Scientist: The target is glutamine cyclotransferase from Mucilaginibacter: MSQMSYKVMMGNGTEQMIRFDPAEFKNLKVWNVSFDNGQKAMLYKLGNEWMQHNESELDSNSLLTIGKQIDHSLTEG

The starting nanobody, numbered sequentially like the target, is: QVQLVESGGGLVQAEGSLRLSCLVSGDSFSFAILGWYRQAPGKQREFVARIVDGYGPRYADSVRGRFTISKDNSKKTLYLQMGSLQPEDTAVYYCRLRYSSDYWGQGTQVTVSS

The predicted pose of the binder on its target:
């Protein structure tokens, strides 16, 4: 099986390819998101709301779009 | 490093049942995306089932209703309960763990005779 990369539309209108993997940071379950340009973000879910850790510099639209992609990928079959 | 070891395969009559186990060595089991895949002779490896905390289990259409994926975090063991087995379920079954990296087991053979 190939590694999964997903195309997402960022808040500024550009497309990015991302990968995500579950991980742990300071006993918190997080999602490490890797972008094709080498950028990284650390996201977590609080209730039904997606949050970013350590000022990953995502605008709110990009954060929501990426979070939706993670949810979709893990619930779709 | 993470190691995955499948067990529980074997020869079973059609309509029979088997339970596969995948013992995971190392930390991170509870947070990982865990799954089962299978490969029949002459075919490509295909998805069977997946479990991850925070999301419901997911099944391939061909096994939905007959197979149940589960896990035991304390034993670091992933399970696949297979019921109503048919000859077309004959395959090598692999467990997969995804956490920072992607890990596969060696596989366990399941053979369903008619």
């Amino acid at each position: 099986m190939s590694q999964m990369s997903y195309k997402v539309m960022m808040g500024n209108g550009t497309e990015q390819m991302i990968r995500f993997d579950p991980a742990e940071f300071k006993n918190l379950k997080v999602w490490n998101v890797s972008f094709d340009n080498g950028q990284k973000a650390m996201l977590y879910k609080l209730g039904n709301e997606w949050m970013q850790h350590n000022e990953s510099e995502l605008d709110s639209n990009s954060l929501l779009t990426i979070g939706k992609q993670i949810d979709h990928s893990l619930t779709e079959g | 490093q993470v190691q995955l070891v499948e067990s529980g395969g074997g020869l079973v009559q059609a309509e029979g049942s088997l339970r596969l186990s995948c013992l995971v060595s190392g930390d991170s089991f509870s947070f990982a995306i865990l799954g089962w895949y299978r490969q029949a002779p002459g075919k490509q490896r295909e998805f069977v089932a997946r479990i991850v905390d925070g999301y419901g289990p997911r099944y391939a259409d061909s096994v939905r209703g007959r197979f149940t994926i589960s896990k035991d975090n304390s034993k670091k063991t992933l399970y696949l309960q297979m019921g109503s087995l048919q000859p077309e379920d004959t395959a090598v079954y692999y467990c997969r763990l995804r956490y920072s990296s992607d890990y596969w087991g060696q596989g366990t053979q399941v053979t369903v005779s008619s």

Colleague: All structures and binding effects here are computer predictions, not laboratory measurements.

Scientist: The first mutant is A32M+S100G, in CDR1 and CDR3. The starting design has no reliable placement, so its contacts are unknown. Does this raise affinity?

Colleague: No, predicted affinity falls. The mutant cannot be placed reliably either, so contacts offer no explanation.

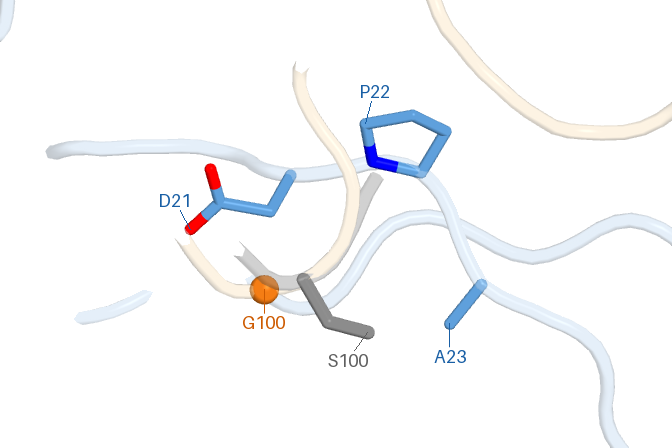
S100G near target Asp21, Pro22 and Ala23, with old side chains gray, new ones orange and target residues blue. Each close-up shows one of several predicted models, with close polar atoms joined by dashes; the text goes by what most predictions agree on, which may be fewer bonds.

Scientist: Imagine instead R98Q+S101G, at CDR3 positions whose contacts are also unknown. How would affinity compare?

Colleague: It is predicted to be comparable. The binding mode remains uncertain, and we keep the starting design.

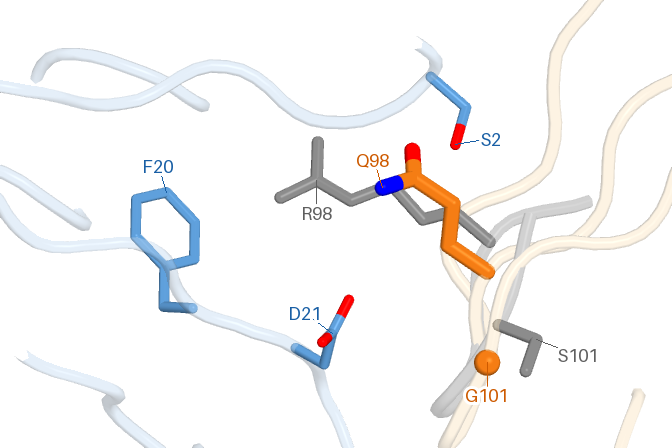
R98Q+S101G near target Ser2, Phe20 and Asp21.

Scientist: Would ordering Y99L+S101G, in that same unplaced loop, give me a better binder?

Colleague: Yes, a far better one by prediction, and it becomes the parent. A defined complex emerges, with Leu99 against target Pro22 and Ala23, while Gly101 makes no lasting contact. Leucine may suit that small nonpolar patch, and glycine may let the loop bend, but neither change is tested alone.

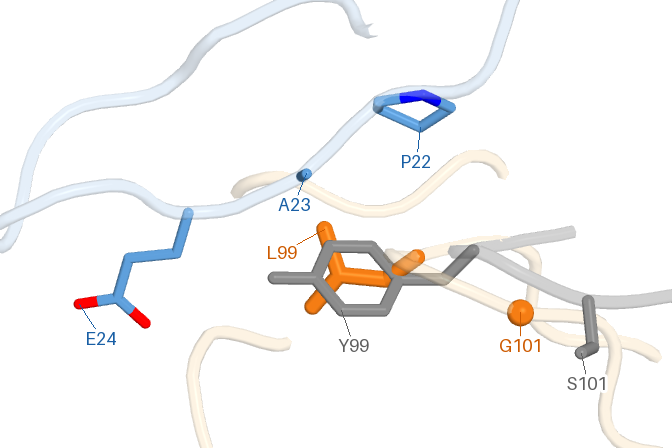
Y99L+S101G near target Pro22, Ala23 and Glu24.

Scientist: Our Ala32 has no steady partner. Arg58, in CDR2, lies against target Glu76 and Gly77 and hydrogen-bonds to the Glu76 backbone. Which way does A32Y+R58K move binding?

Colleague: Sharply downward in the prediction, with no dependable placement left. Tyrosine might crowd CDR1, or arginine's contacts might be missed; this pair cannot tell us which.

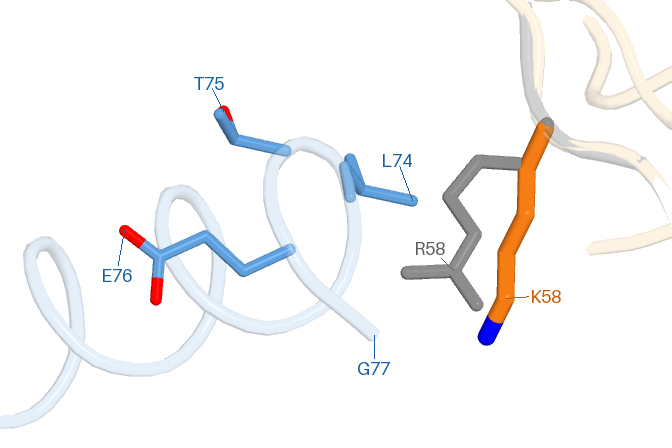
R58K laid onto the parent's pose, near target Leu74, Thr75, Glu76 and Gly77.

Scientist: With only R58K at that Glu76 and Gly77 contact, would the binder hold on more firmly?

Colleague: No, it is expected to hold about as firmly, so the parent stays. Lys58 still touches target Glu76, without the hydrogen bond or the Gly77 contact. Those seem dispensable, which points to A32Y in the previous loss.

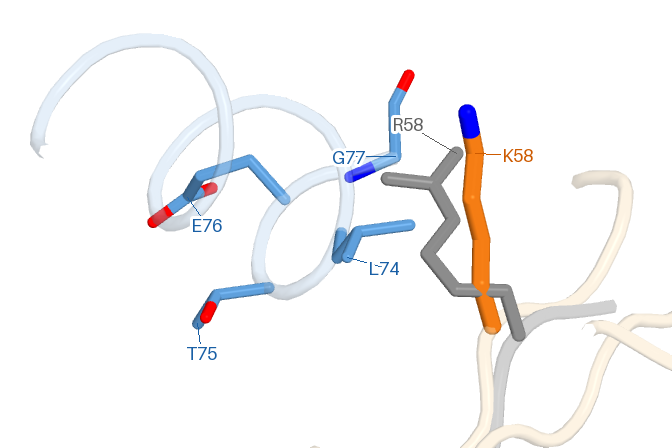
R58K near target Leu74, Thr75, Glu76 and Gly77.

Scientist: Our Ile33, in CDR1, rests against target Pro22 and Trp31. Is I33F an affinity gain?

Colleague: No, predicted affinity drops steeply and the placement becomes uncertain. The spot is nonpolar, but a rigid phenyl ring is probably the wrong shape for it.

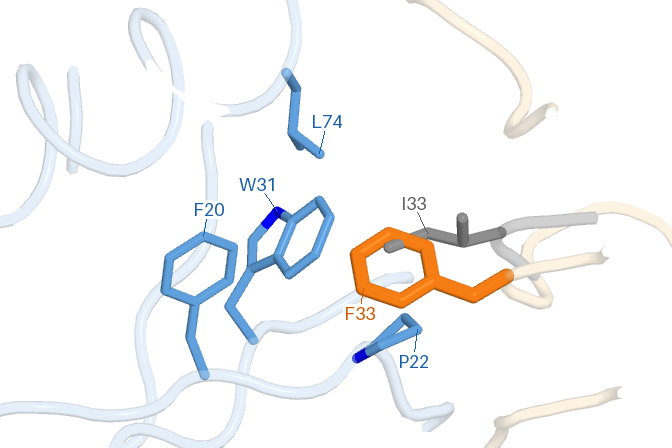
I33F near target Phe20, Pro22, Trp31 and Leu74.

Scientist: Our Gly56, in CDR2, grazes target Leu74, and Leu99 covers target Pro22 and Ala23. How would G56I+L99D compare with the parent?

Colleague: Its computed affinity is much lower, with no settled complex. Aspartate would put a charge on a nonpolar patch near target Glu24, and isoleucine could restrict the CDR2 turn. Either might be responsible.

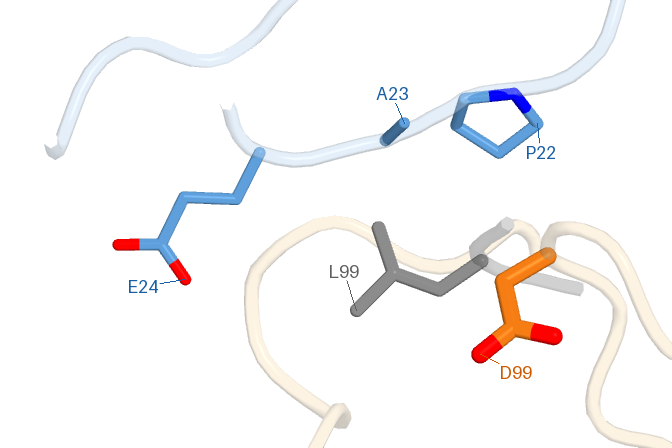
L99D near target Pro22, Ala23 and Glu24.

Scientist: Back at Ala32, which has no steady target contact, would A32T give me a better binder?

Colleague: No, a much worse one is predicted, without a trustworthy placement. Contacts don't explain it. Every larger residue tried here appears in a poorer mutant, so alanine may help shape CDR1 between the contacting Phe31 and Ile33.

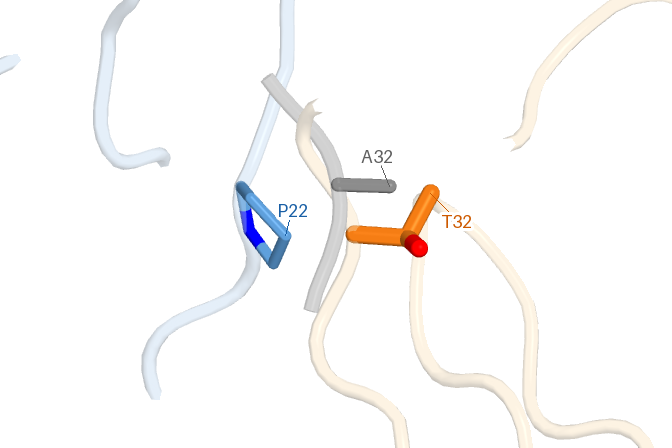
A32T near target Pro22.

Scientist: Our Val52, in CDR2, just brushes target Lys29 and Leu74. In what direction would V52F shift binding?

Colleague: Far downward, the prediction says, and the binding mode is no longer clear. A light contact need not mean spare room, and the ring probably crowds the interface.

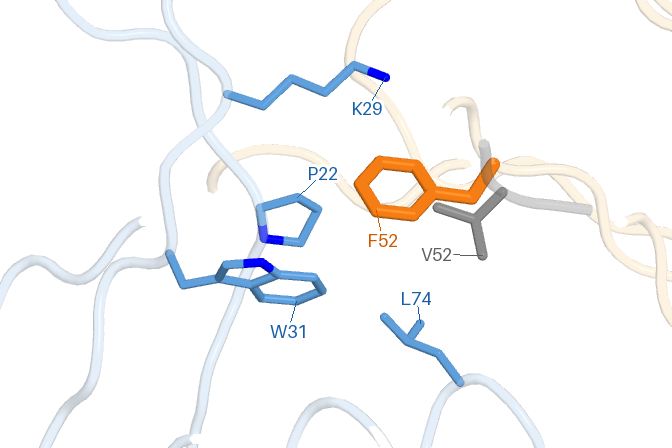
V52F near target Pro22, Lys29, Trp31 and Leu74.

Scientist: Our Tyr55, in CDR2, leans on target Asp71 and Leu74 and hydrogen-bonds to Asp71. Our Ser100 shares a backbone hydrogen bond with target Pro22. Would Y55F+S100R grip more firmly?

Colleague: No, much less firmly by prediction, with no reliable placement. Phenylalanine lacks the hydroxyl that can bond to aspartate, and arginine could disturb the close backbone approach. Their effects cannot be separated.

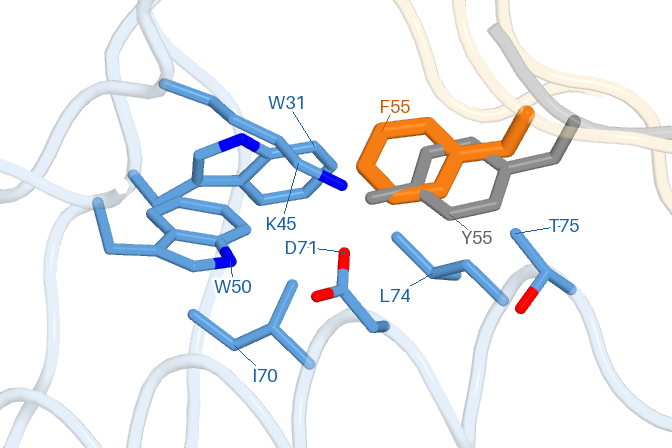
Y55F near target residues including Trp31, Asp71 and Leu74.

Scientist: Besides that Tyr55 contact, our Arg98 forms a salt bridge with target Asp21 and a hydrogen bond to the Phe20 backbone. Does Y55R+R98N increase affinity?

Colleague: No, it greatly reduces predicted affinity and leaves the complex unresolved. Arginine may not replace the ring's fit against target Leu74, and asparagine may be too short to reach Arg98's partners.

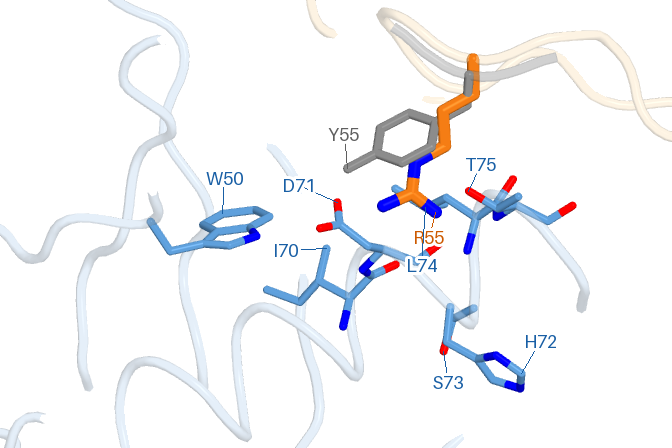
Y55R laid onto the parent's pose, near target residues including Asp71 and Leu74.

Scientist: Our Phe31 lies across target Glu24, Asn27, Leu28 and Lys29, with its backbone bonded to Lys29, while Gly56 skims target Leu74. Picture F31D+G56W: how does it compare?

Colleague: Modelled affinity is far lower, and no placement is convincing. Aspartate gives up a broad aromatic surface and could repel target Glu24, while tryptophan may overload the turn. Either could suffice.

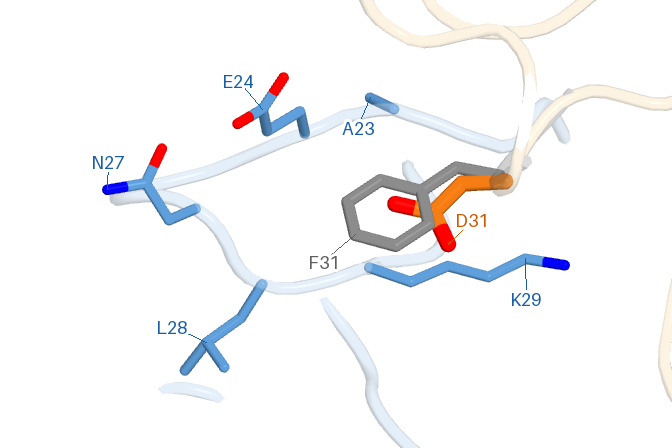
F31D laid onto the parent's pose, near target Glu24, Asn27, Leu28 and Lys29.

Scientist: Would R98K, where arginine engages target Asp21 and the Phe20 backbone, be a better binder to order?

Colleague: No, it is predicted to be far worse. Lys98 keeps the salt bridge but loses the Phe20 hydrogen bond. The backbone bond to target Lys29 also passes from our Phe31 to our Asp53. Positive charge alone seems insufficient here, and reaching that Phe20 backbone may matter more.

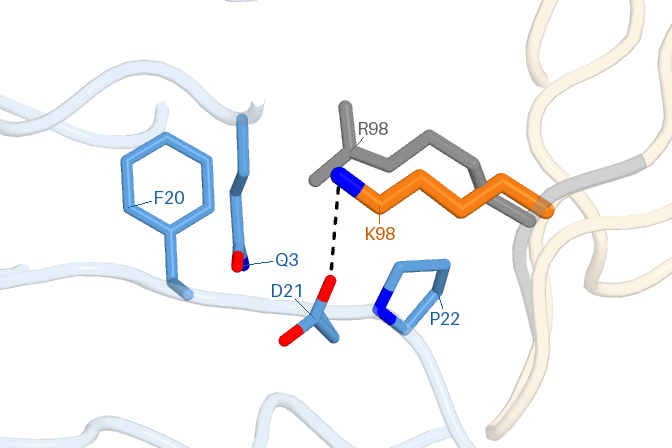
R98K near target Gln3, Phe20, Asp21 and Pro22.

Scientist: Our Ile33 meets target Pro22 and Trp31, and Arg58 meets target Glu76 and Gly77. Where does I33V+R58K take binding?

Colleague: Steeply down in the prediction, with the placement in doubt. R58K alone makes little difference, so valine is the likelier cause, perhaps by leaving a gap. With phenylalanine also faring poorly, this site seems to need isoleucine's size and shape.

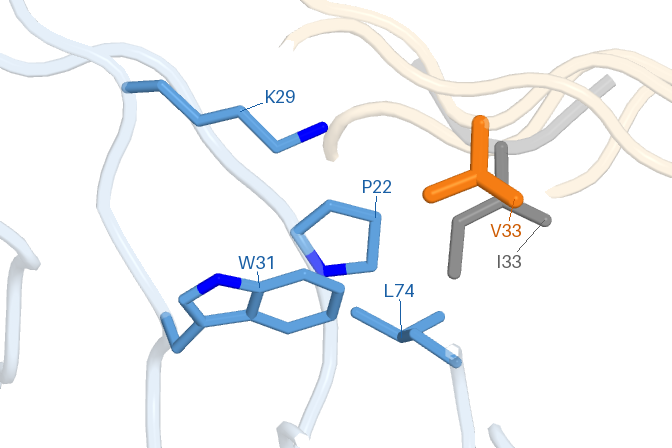
I33V near target Pro22, Lys29, Trp31 and Leu74.

Scientist: Our Leu34, in CDR1, has no regular target contact, and Leu99 sits on target Pro22 and Ala23. Would L34M+L99G hold more tightly?

Colleague: No, the predicted hold is much weaker. Met34 makes no steady contact, and Gly99 only grazes target Pro22. Our Ser28 loses its hydrogen bond to target Glu24. Our Phe31 loses target Asn27 and cedes its Lys29 backbone bond to our Asp53. Removing the side chain at 99 plausibly loosens the fit, though Met34 could also shift CDR1.

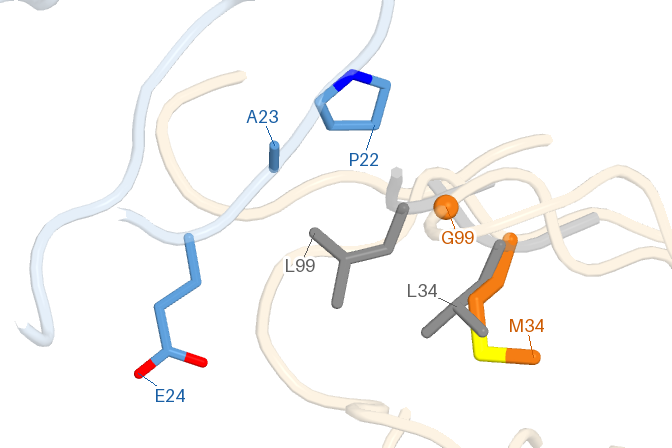
L34M+L99G near target Pro22, Ala23 and Glu24.

Scientist: Our Asp102, in CDR3, has no steady partner on the target. Is D102P a gain in affinity?

Colleague: Yes, predicted affinity improves, and this is the new parent. Pro102 has no steady partner either, but our Arg98 now also nestles against target Asp21. The benefit is probably indirect, from stiffening the loop or removing a negative charge near an acidic surface.

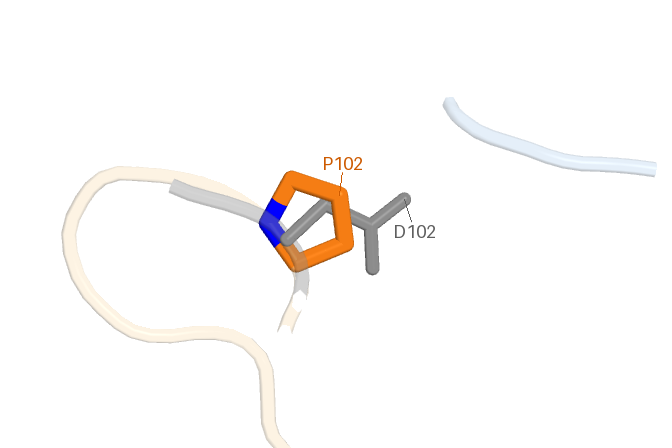
D102P, with no target residue close enough to draw.

Scientist: In this parent, Arg58 rests on target Glu76 and Gly77, and Leu99 on target Pro22 and Ala23. How would a version with R58K+L99F compare?

Colleague: Much lower affinity is predicted. Lys58 scarcely reaches target Glu76. Phe99 keeps leucine's partners and adds target Glu24, but our Ser28 loses its Glu24 hydrogen bond, and our Phe31 leaves target Asn27 and Leu28. Since R58K is neutral in the earlier parent, I suspect the ring displaces CDR1.

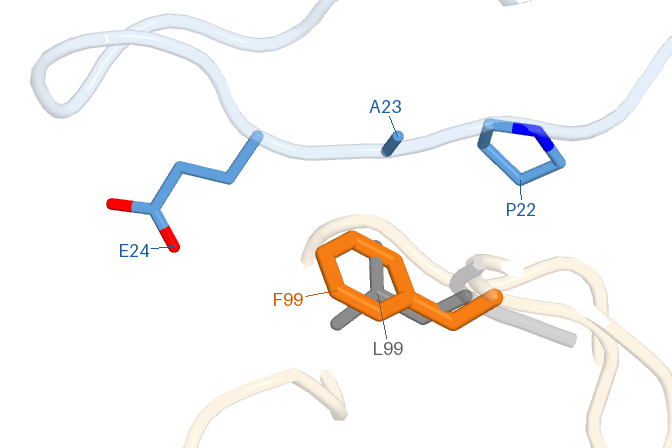
L99F near target Pro22, Ala23 and Glu24.

Scientist: Our Ser28, in CDR1, touches and hydrogen-bonds to target Glu24. Would ordering S28L get me something better?

Colleague: No, something predicted to be far worse, with no clear binding mode. Leucine's side chain cannot make that bond, and probably puts unwelcome nonpolar bulk beside the carboxylate.

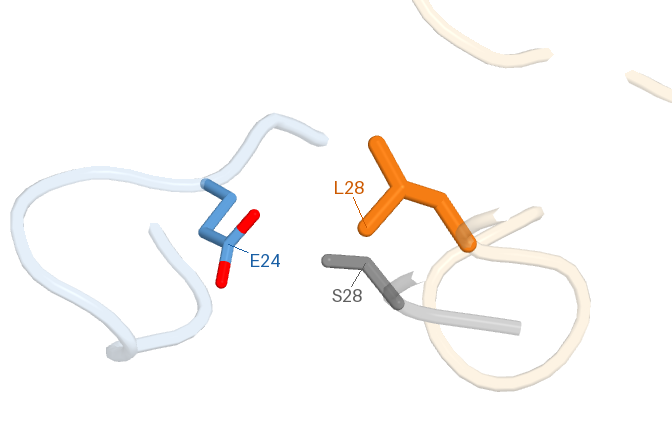
S28L near target Glu24.

Scientist: Our Arg98 bonds to the target's Phe20 backbone and forms a salt bridge with Asp21, resting against it, while Pro102 has no steady contact. Which way does R98Q+P102L move binding?

Colleague: Upward in the prediction, and both changes are kept. Gln98 retains the Phe20 bond, hydrogen-bonds to target Asp21 and touches target Pro22. Leu102 reaches target Gln3, and our Ser100 backbone gains a bond to target Asp21. Glutamine seems to preserve the backbone link that lysine loses, without needing a charge. Still, R98Q's earlier pairing brings no gain in the unplaced starting design, and neither change can be credited alone.

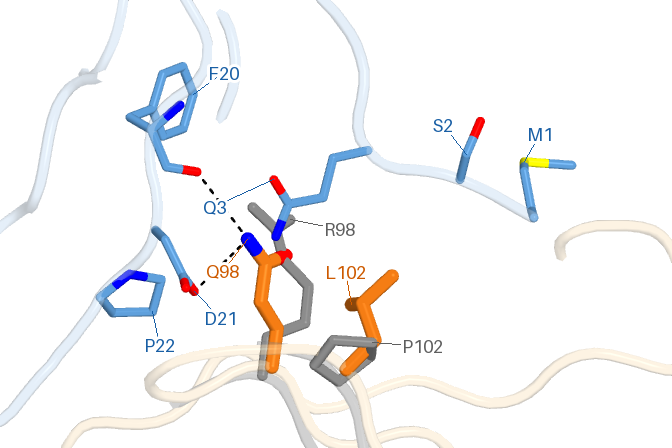
R98Q+P102L near target Met1, Ser2, Gln3, Phe20, Asp21 and Pro22.

Scientist: Which design is best overall?

Colleague: That one, which is R98Q+Y99L+S101G+D102L relative to the start. It is predicted to bind far better than the starting design, with moderate confidence in its interface. Its sequence is: QVQLVESGGGLVQAEGSLRLSCLVSGDSFSFAILGWYRQAPGKQREFVARIVDGYGPRYADSVRGRFTISKDNSKKTLYLQMGSLQPEDTAVYYCRLQLSGLYWGQGTQVTVSS

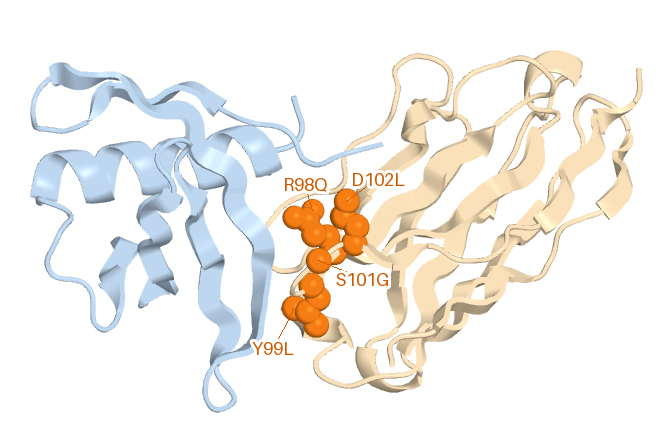
The final complex, with the target pale blue, the binder pale orange and side chains that differ from the start as orange spheres.

Scientist: So what does this target want from a binder?

Colleague: The predictions favor a close fit along target Phe20 to Glu24. In CDR3, that means a side chain at 98 that hydrogen-bonds to the target's Phe20 backbone and engages Asp21, as glutamine and arginine do, and a medium aliphatic residue, Leu99, on target Pro22 and Ala23. Small residues at 100 and 101 present their backbones to target Asp21, and uncharged residues do well at 102.

In CDR1, they favor the Ser28 hydroxyl for target Glu24, aromatic Phe31 across target Glu24 and Asn27 to Lys29, and Ile33 against target Pro22 and Trp31. In CDR2, Tyr55 offers both a ring and a hydroxyl to target Asp71 and Leu74. Our Arg50 also holds target Leu74, and our Tyr37 and Arg96 meet target Met1, though those positions are untested. Position 58 appears to tolerate lysine.

The predictions argue against enlarging Ala32 or Val52, resizing Ile33, lysine at 98 and leucine at 28. With less certainty, because the changes come in pairs, they also disfavor bulk at 56, aspartate at 31, and an aromatic, acidic or absent side chain at 99.